Designing a minibinder for a bacterial four helix bundle protein

The target is a bacterial four helix bundle protein.

Target sequence: MEMRLEELEVYQEAMRIGEVVWGIVAKWDFFAKDTVGKQWVRAADSMAANLSEGFGRFHHKENKQYGYYSRGSLFEAKTWLNKAHHRSLIEKEAFQELSSALDTLGRRLNAYIKSIGPTTVRVKESGPEWDTNDATKAQMTNDQ

Starting binder sequence: SDEEDGENIRALLALLIQILDADGLDARAIRRIFERISRLDLSPDIRRYAREIAGALSRPISYVDRVLDLFYAIFEISNDDELAMMANVVRS

Predicted structure:
């Protein structure tokens, strides 16, 4: 049975958090929207967007890469959440709930990334420092 | 400013792409970036993580997951000024 993107739990949660962030920012005055708001909405929406981009990739390597991009967007979203909090743009309860949700998503996202494809050590050969860790794999990509 | 902070964060995240792109990436260039970061006036933990990343990238066998874990650890403990300092190294 093929899993659809919309059934992926990390995607669902990333989408939900993006909508929560949008709803909070939408109520802000123009200055807050045009500064913190733009940055926060972009970062929060990028969590799901990167998962979607990776899910459409044929190769597990590319899918895993976009998982890491989603994790980076999550970090950025936490940064903007903290700034919104310090600038009194978000209520304490909402801050605590979102902080907890992002931490939980981070753990689930890490688990999702590890579940993508074979868990081979990616060894790159670029100059004399790189080599392939491949005693058990014959079809590994370029060693460089 | 918030725009500059966002740009600095995204510049560092762009380095993540270079780490993951085995076909287009020169590990020596990335190693040099982290060696330079390790010598910046940053917290001792950031400098140590950067040295560990550079060390991992100079070995014949590299563990990409370990390098990425250390890279994200740097993000988690850095303040805006520290992120800006590292972003400037990445841009140069």
């Amino acid at each position: 049975m093929e899993m659809r993107l919309e059934e992926l739990e990390v995607y669902q949660e990333a989408m939900r958090i993006g909508e929560v962030v949008w709803g909070i920012v939408a109520k802000w005055d123009f200055f807050a929207k045009d500064t913190v708001g733009k940055q926060w909405v972009r970062a929060a929406d990028s969590m799901a967007a990167n998962l979607s981009e990776g899910f459409g990739r044929f190769h597990h390597k590319e899918n895993k890469q976009y998982g890491y991009y989603s994790r980076g967007s999550l970090f950025e979203a936490k940064t903007w959440l903290n700034k919104a909090h310090h600038r009194s743009l978000i209520e304490k309860e909402a801050f605590q709930e979102l902080s907890s949700a992002l931490d939980t998503l981070g753990r689930r996202l890490n688990a999702y990334i590890k579940s993508i494809g074979p868990t081979t050590v990616r060894v790159k050969e670029s100059g004399p420092e790189w080599d392939t860790n491949d005693a058990t794999k014959a079809q590994m990509t370029n060693d460089q | 400013s918030d725009e500059e902070d966002g740009e600095n964060i995204r510049a560092l995240l762009a380095l993540l792409i270079q780490i993951l792109d085995a076909d287009g990436l020169d590990a020596r260039a990335i190693r040099r970036i982290f060696e330079r970061i390790s010598r910046l006036d940053l917290s001792p933990d950031i400098r140590r993580y950067a040295r560990e990343i550079a060390g991992a990238l100079s070995r014949p066998i590299s563990y990409v997951d370990r390098v990425l874990d250390l890279f994200y650890a740097i993000f988690e403990i850095s303040n805006d000024d520290e992120l800006a300092m590292m972003a400037n190294v990445v841009r140069s």

All structures and binding effects here are computed predictions, and none was measured.

What happens when the starting binder takes I9→E, R10→K and Y63→L together?

Result: A large predicted loss, so the start remains the running best. In the binder's first helix, I9 lay against target E76 and T79, while R10 formed a salt bridge with target E76 and a hydrogen bond to target Q39. Binder Y63 had no consistent contact. The mutant cannot be placed reliably. A glutamate near target E76 may be repelled, but no single mutation can be blamed.

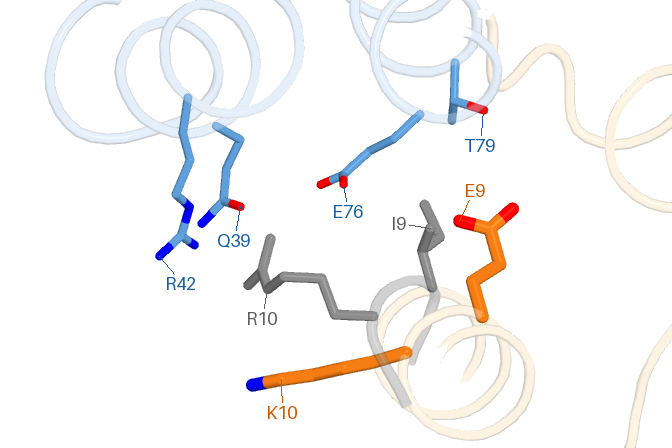
I9→E and R10→K overlaid on the earlier pose, with old side chains gray, new ones orange and target Q39, R42, E76 and T79 blue. Here and below, any dashes link polar atoms that lie close in one sampled model; the description keeps to bonds found in a majority of the models.

How does F75→L, in the binder's fourth helix, affect the complex?

Result: It is predicted to stabilize the complex and becomes the running best. Both side chains rest against the target's own F75, but the binder shifts position. The smaller leucine may keep this hydrophobic contact while letting the surfaces settle together.

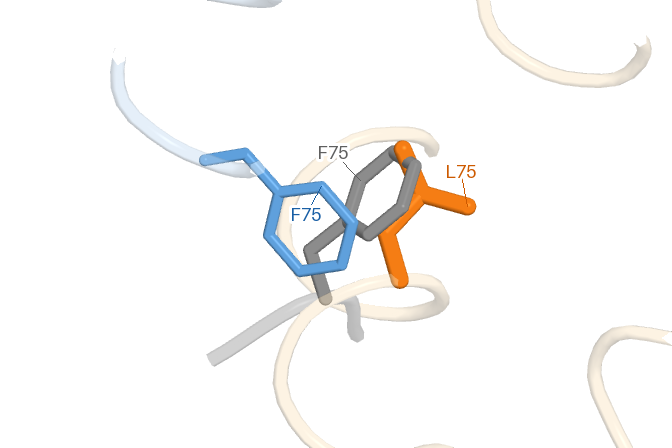
Binder F75→L beside target F75.

What follows from combining D2→N, R10→V and Y72→E?

Result: The predicted loss is large, and the mutations are dropped. Binder D2 and R10 formed salt bridges with target R87 and E76, respectively, and binder Y72 lay across target R71 and G72. No dependable placement emerges for the mutant. Losing the charge pairs, the aromatic ring or both could be responsible.

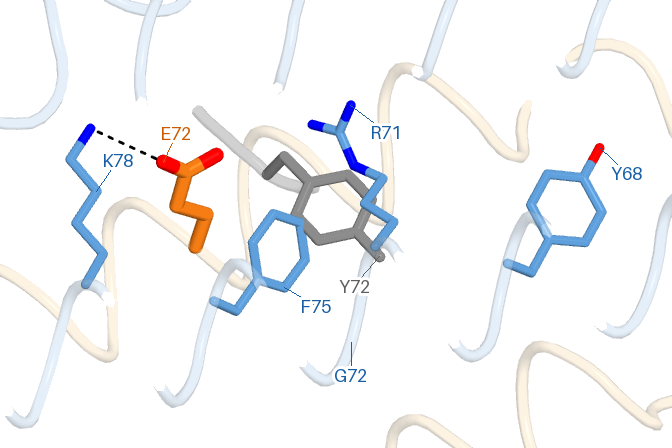
Y72→E with target Y68, R71, G72, F75 and K78.

What does S62→F do in the binder's strand?

Result: Predicted binding is about the same, and the running best stands. Serine had no lasting contact, and phenylalanine only brushes target T120 and V121. Hydrophobic bulk alone seems to offer little here.

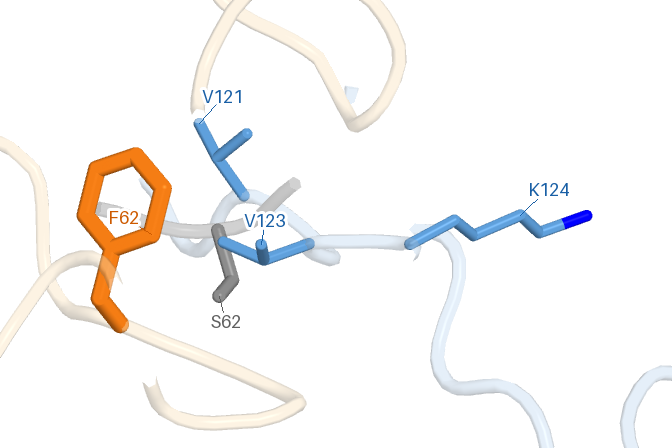
S62→F with target V121, V123 and K124.

How does S62→V fare at the same position?

Result: A predicted gain makes this mutant the running best. Unlike serine, V62 forms a backbone-to-backbone hydrogen bond with target R122 and leans against target K124. Binder V64 also pairs with the backbone of target T120, binder A22 hydrogen-bonds to target R122, and binder L16 meets target Y69. Valine branches at its beta carbon and favors an extended backbone, which may help the binder's strand pair with the target's.

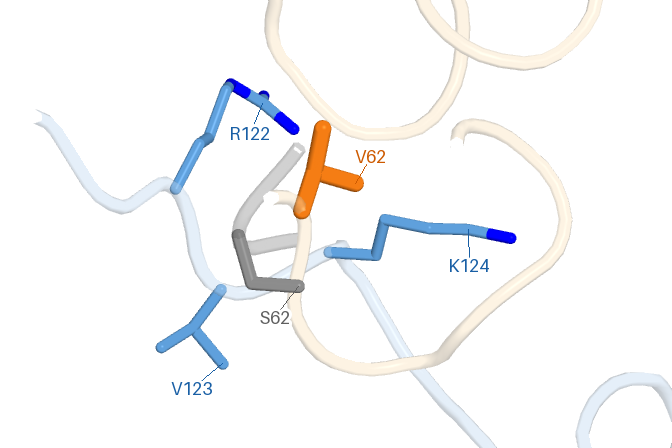
S62→V with target R122, V123 and K124.

What is the effect of E35→T in the binder's second helix?

Result: Essentially no change is predicted, and E35 stays. Neither side chain engages the target consistently. Binder D65 loses its packing against target T119, at no evident cost.

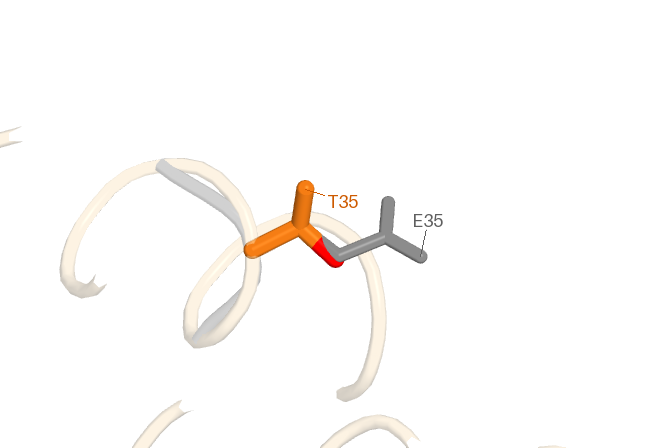
E35→T, with the old binder overlaid on the new pose and no target residue near enough to draw.

How does the complex respond to P60→I, in the loop before the binder's strand?

Result: The mutation is predicted to destabilize it greatly and is not kept. P60 shared a backbone hydrogen bond with target K124, whereas the mutant's position on the target is uncertain. Proline's ring restricts the backbone and may hold this loop in a shape suited to strand pairing.

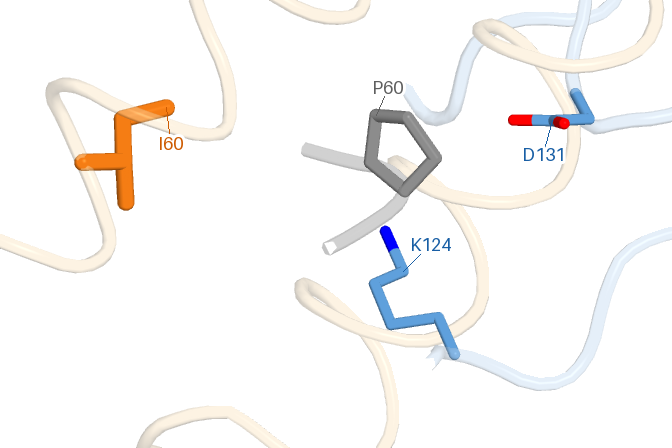
P60→I overlaid on the earlier pose, with target K124 and D131.

What comes of D65→Y in the binder's fourth helix?

Result: It brings a large predicted loss, so D65 stays. The aspartate made a salt bridge with target K64 and hydrogen bonds to target Y68 and the backbone of target T120. Tyrosine merely lies against K64 and Y68. The binder also shifts, losing contacts with target Y69, R122 and K124. A bulky neutral ring apparently cannot replace a small charged group in this polar network.

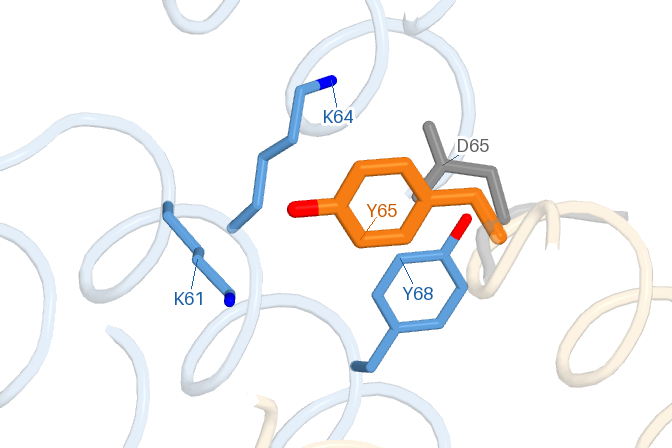
D65→Y with target K61, K64 and Y68, the old binder overlaid on the new pose.

What do A22→W, L25→N and I61→D do together?

Result: They leave predicted binding about level, and none is carried forward. In a binder loop, W22 lies along target R122 and K124, replacing alanine's backbone hydrogen bond to R122, and N25 gives up leucine's faint contact with target E125. Binder position 61 only grazes the target's strand either way. The effects may be individually small or may cancel.

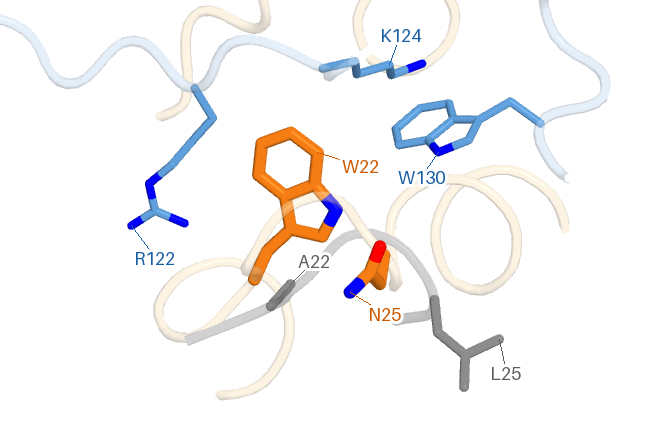
A22→W and L25→N with target R122, K124 and W130.

How does D5→E, in the binder's first helix, compare with the running best?

Result: It is predicted to destabilize the complex and is set aside. Both acids sit against target K83 and form a salt bridge with it, so the local contacts do not explain the loss. Farther away, binder A22 loses its backbone hydrogen bond to target R122.

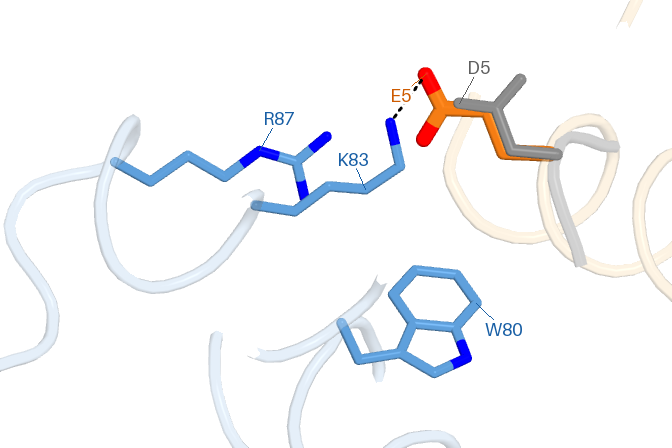
D5→E with target W80, K83 and R87.

What happens with V62→I in the binder's strand?

Result: The prediction hardly moves, and V62 is retained. Isoleucine only skims target T120 and V121, without valine's backbone bond to target R122 or its contact with target K124. Binder L16, A22 and L57 lose contacts too, so the contacts do not account for the even outcome. Isoleucine is also beta-branched, which may preserve the preference for a strand.

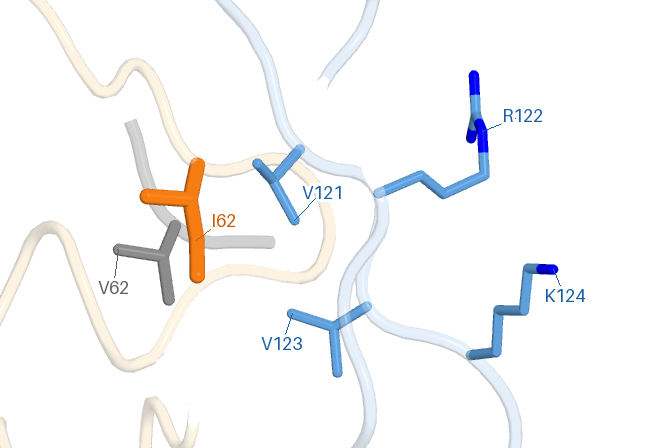
V62→I with target V121, R122, V123 and K124.

What does I9→L do in the binder's first helix?

Result: A large loss is predicted, and I9 stays. Isoleucine fitted against target F75, E76 and T79. Leucine keeps F75 and T79 but loses E76. The salt bridge from binder R10 to target E76 also disappears, as does the bond from binder A22 to target R122. Since these hydrophobic side chains are the same size, shape is the likely cause.

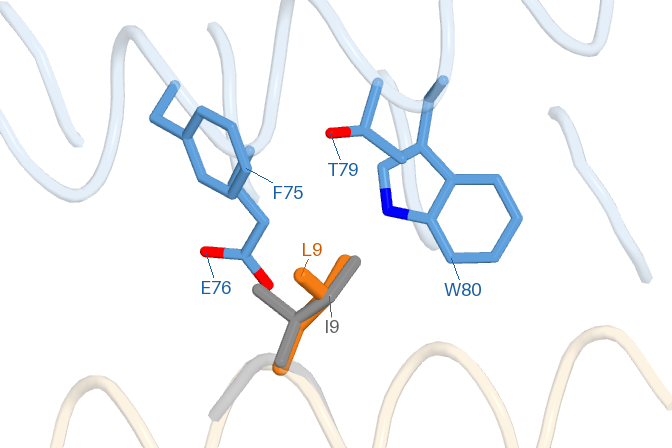
I9→L with target F75, E76, T79 and W80.

How does L20→A, near the end of that helix, affect the complex?

Result: It is predicted to stabilize the complex, giving a new running best. Leucine contacted target Q65, Y68 and Y69, while alanine meets only Y68. The binder shifts and its strand pairing slides along: binder P60 now bonds with the backbone of target V123, and binder V62 with that of target V121. Binder L25 also reaches V121, while binder L16, A22 and L57 lose contacts. Removing bulk may allow a better alignment of the strands.

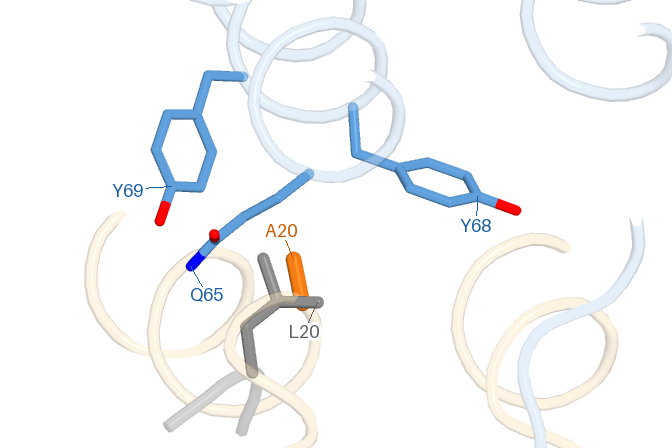
L20→A with target Q65, Y68 and Y69.

What is the combined effect of L16→Y, I17→N and Y63→D?

Result: Together they give a predicted gain and join the running best. Binder Y16 rests against target Y68, which leucine scarcely reached, and binder N17 keeps isoleucine's contact with target Y69. Binder D63 only grazes target T119 and T120, where tyrosine lay against T120. Elsewhere the binder gains packing with target T35, Q65 and V123, while its Y72 loses hydrogen bonds to the target's backbone and contact with target G72. The new aromatic contact may help, but its share cannot be separated.

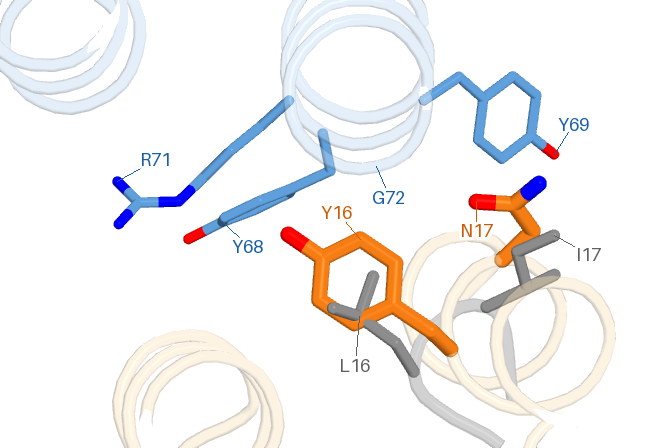
L16→Y and I17→N with target Y68, Y69, R71 and G72.

How does E35→N fare in the binder's second helix?

Result: It is neutral in the prediction and is not adopted. Like glutamate and threonine, asparagine finds no regular partner on the target, suggesting that this position contributes little.

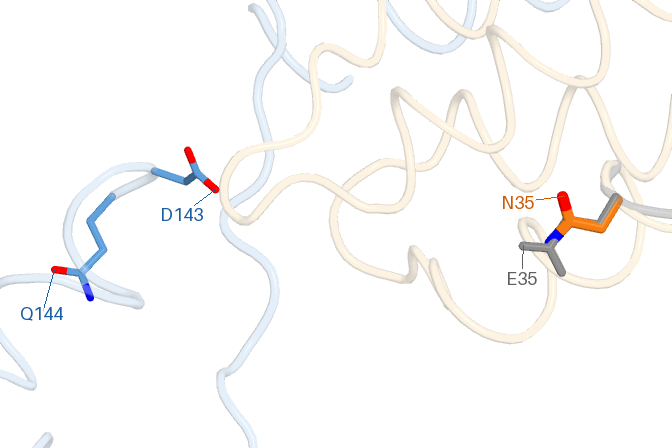
E35→N with target D143 and Q144.

What follows from D63→N in the binder's strand?

Result: Predicted binding stays much the same, so D63 remains. Both residues make only glancing contact with target T119 and T120, and the negative charge appears dispensable.

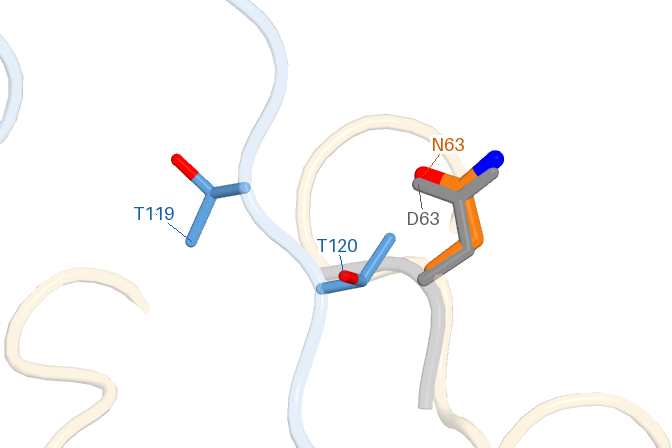
D63→N with target T119 and T120.

The best design overall carries L16→Y, I17→N, L20→A, S62→V, Y63→D and F75→L. It shows a large predicted gain over the start, and its interface is modelled with confidence.

Final binder sequence: SDEEDGENIRALLALYNQIADADGLDARAIRRIFERISRLDLSPDIRRYAREIAGALSRPIVDVDRVLDLFYAILEISNDDELAMMANVVRS

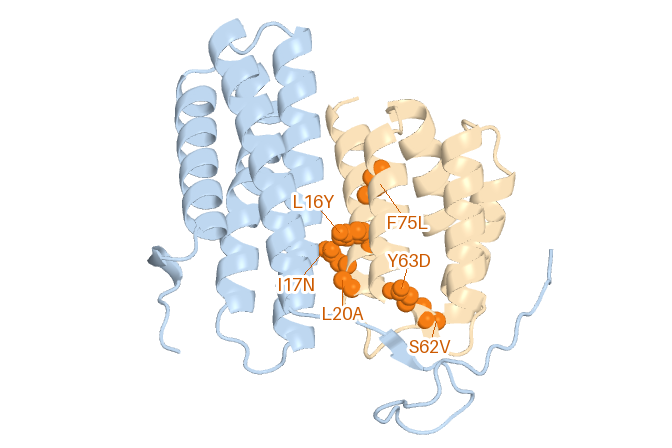
The whole final complex, with the target pale blue, the binder pale orange and side chains that differ from the start as orange spheres.

Against this target's helices, the predictions favor hydrophobic side chains of a particular size and shape. These are binder I9 against target F75, E76 and T79, binder L75 against target F75, and a small alanine at binder position 20 beside target Y68 and Y69. Binder Y16 and N17 meet the same tyrosines, though they are supported only as a group with D63.

Along target T119 to V123, the predictions favor backbone pairing, with proline at binder position 60 and a beta-branched residue at 62. They also favor short acidic side chains at binder positions 65 and 5, facing target K64 and K83, respectively. Binder D2 and R10 supply further salt bridges and binder Y72 adds aromatic packing, although none of these was changed alone.

The changes to avoid, by these predictions, are leucine at binder position 9, isoleucine in place of P60, a bulky ring at 65 and a longer acid at 5. Binder position 35 tolerates the polar substitutions tried, and position 63 accepts either aspartate or asparagine.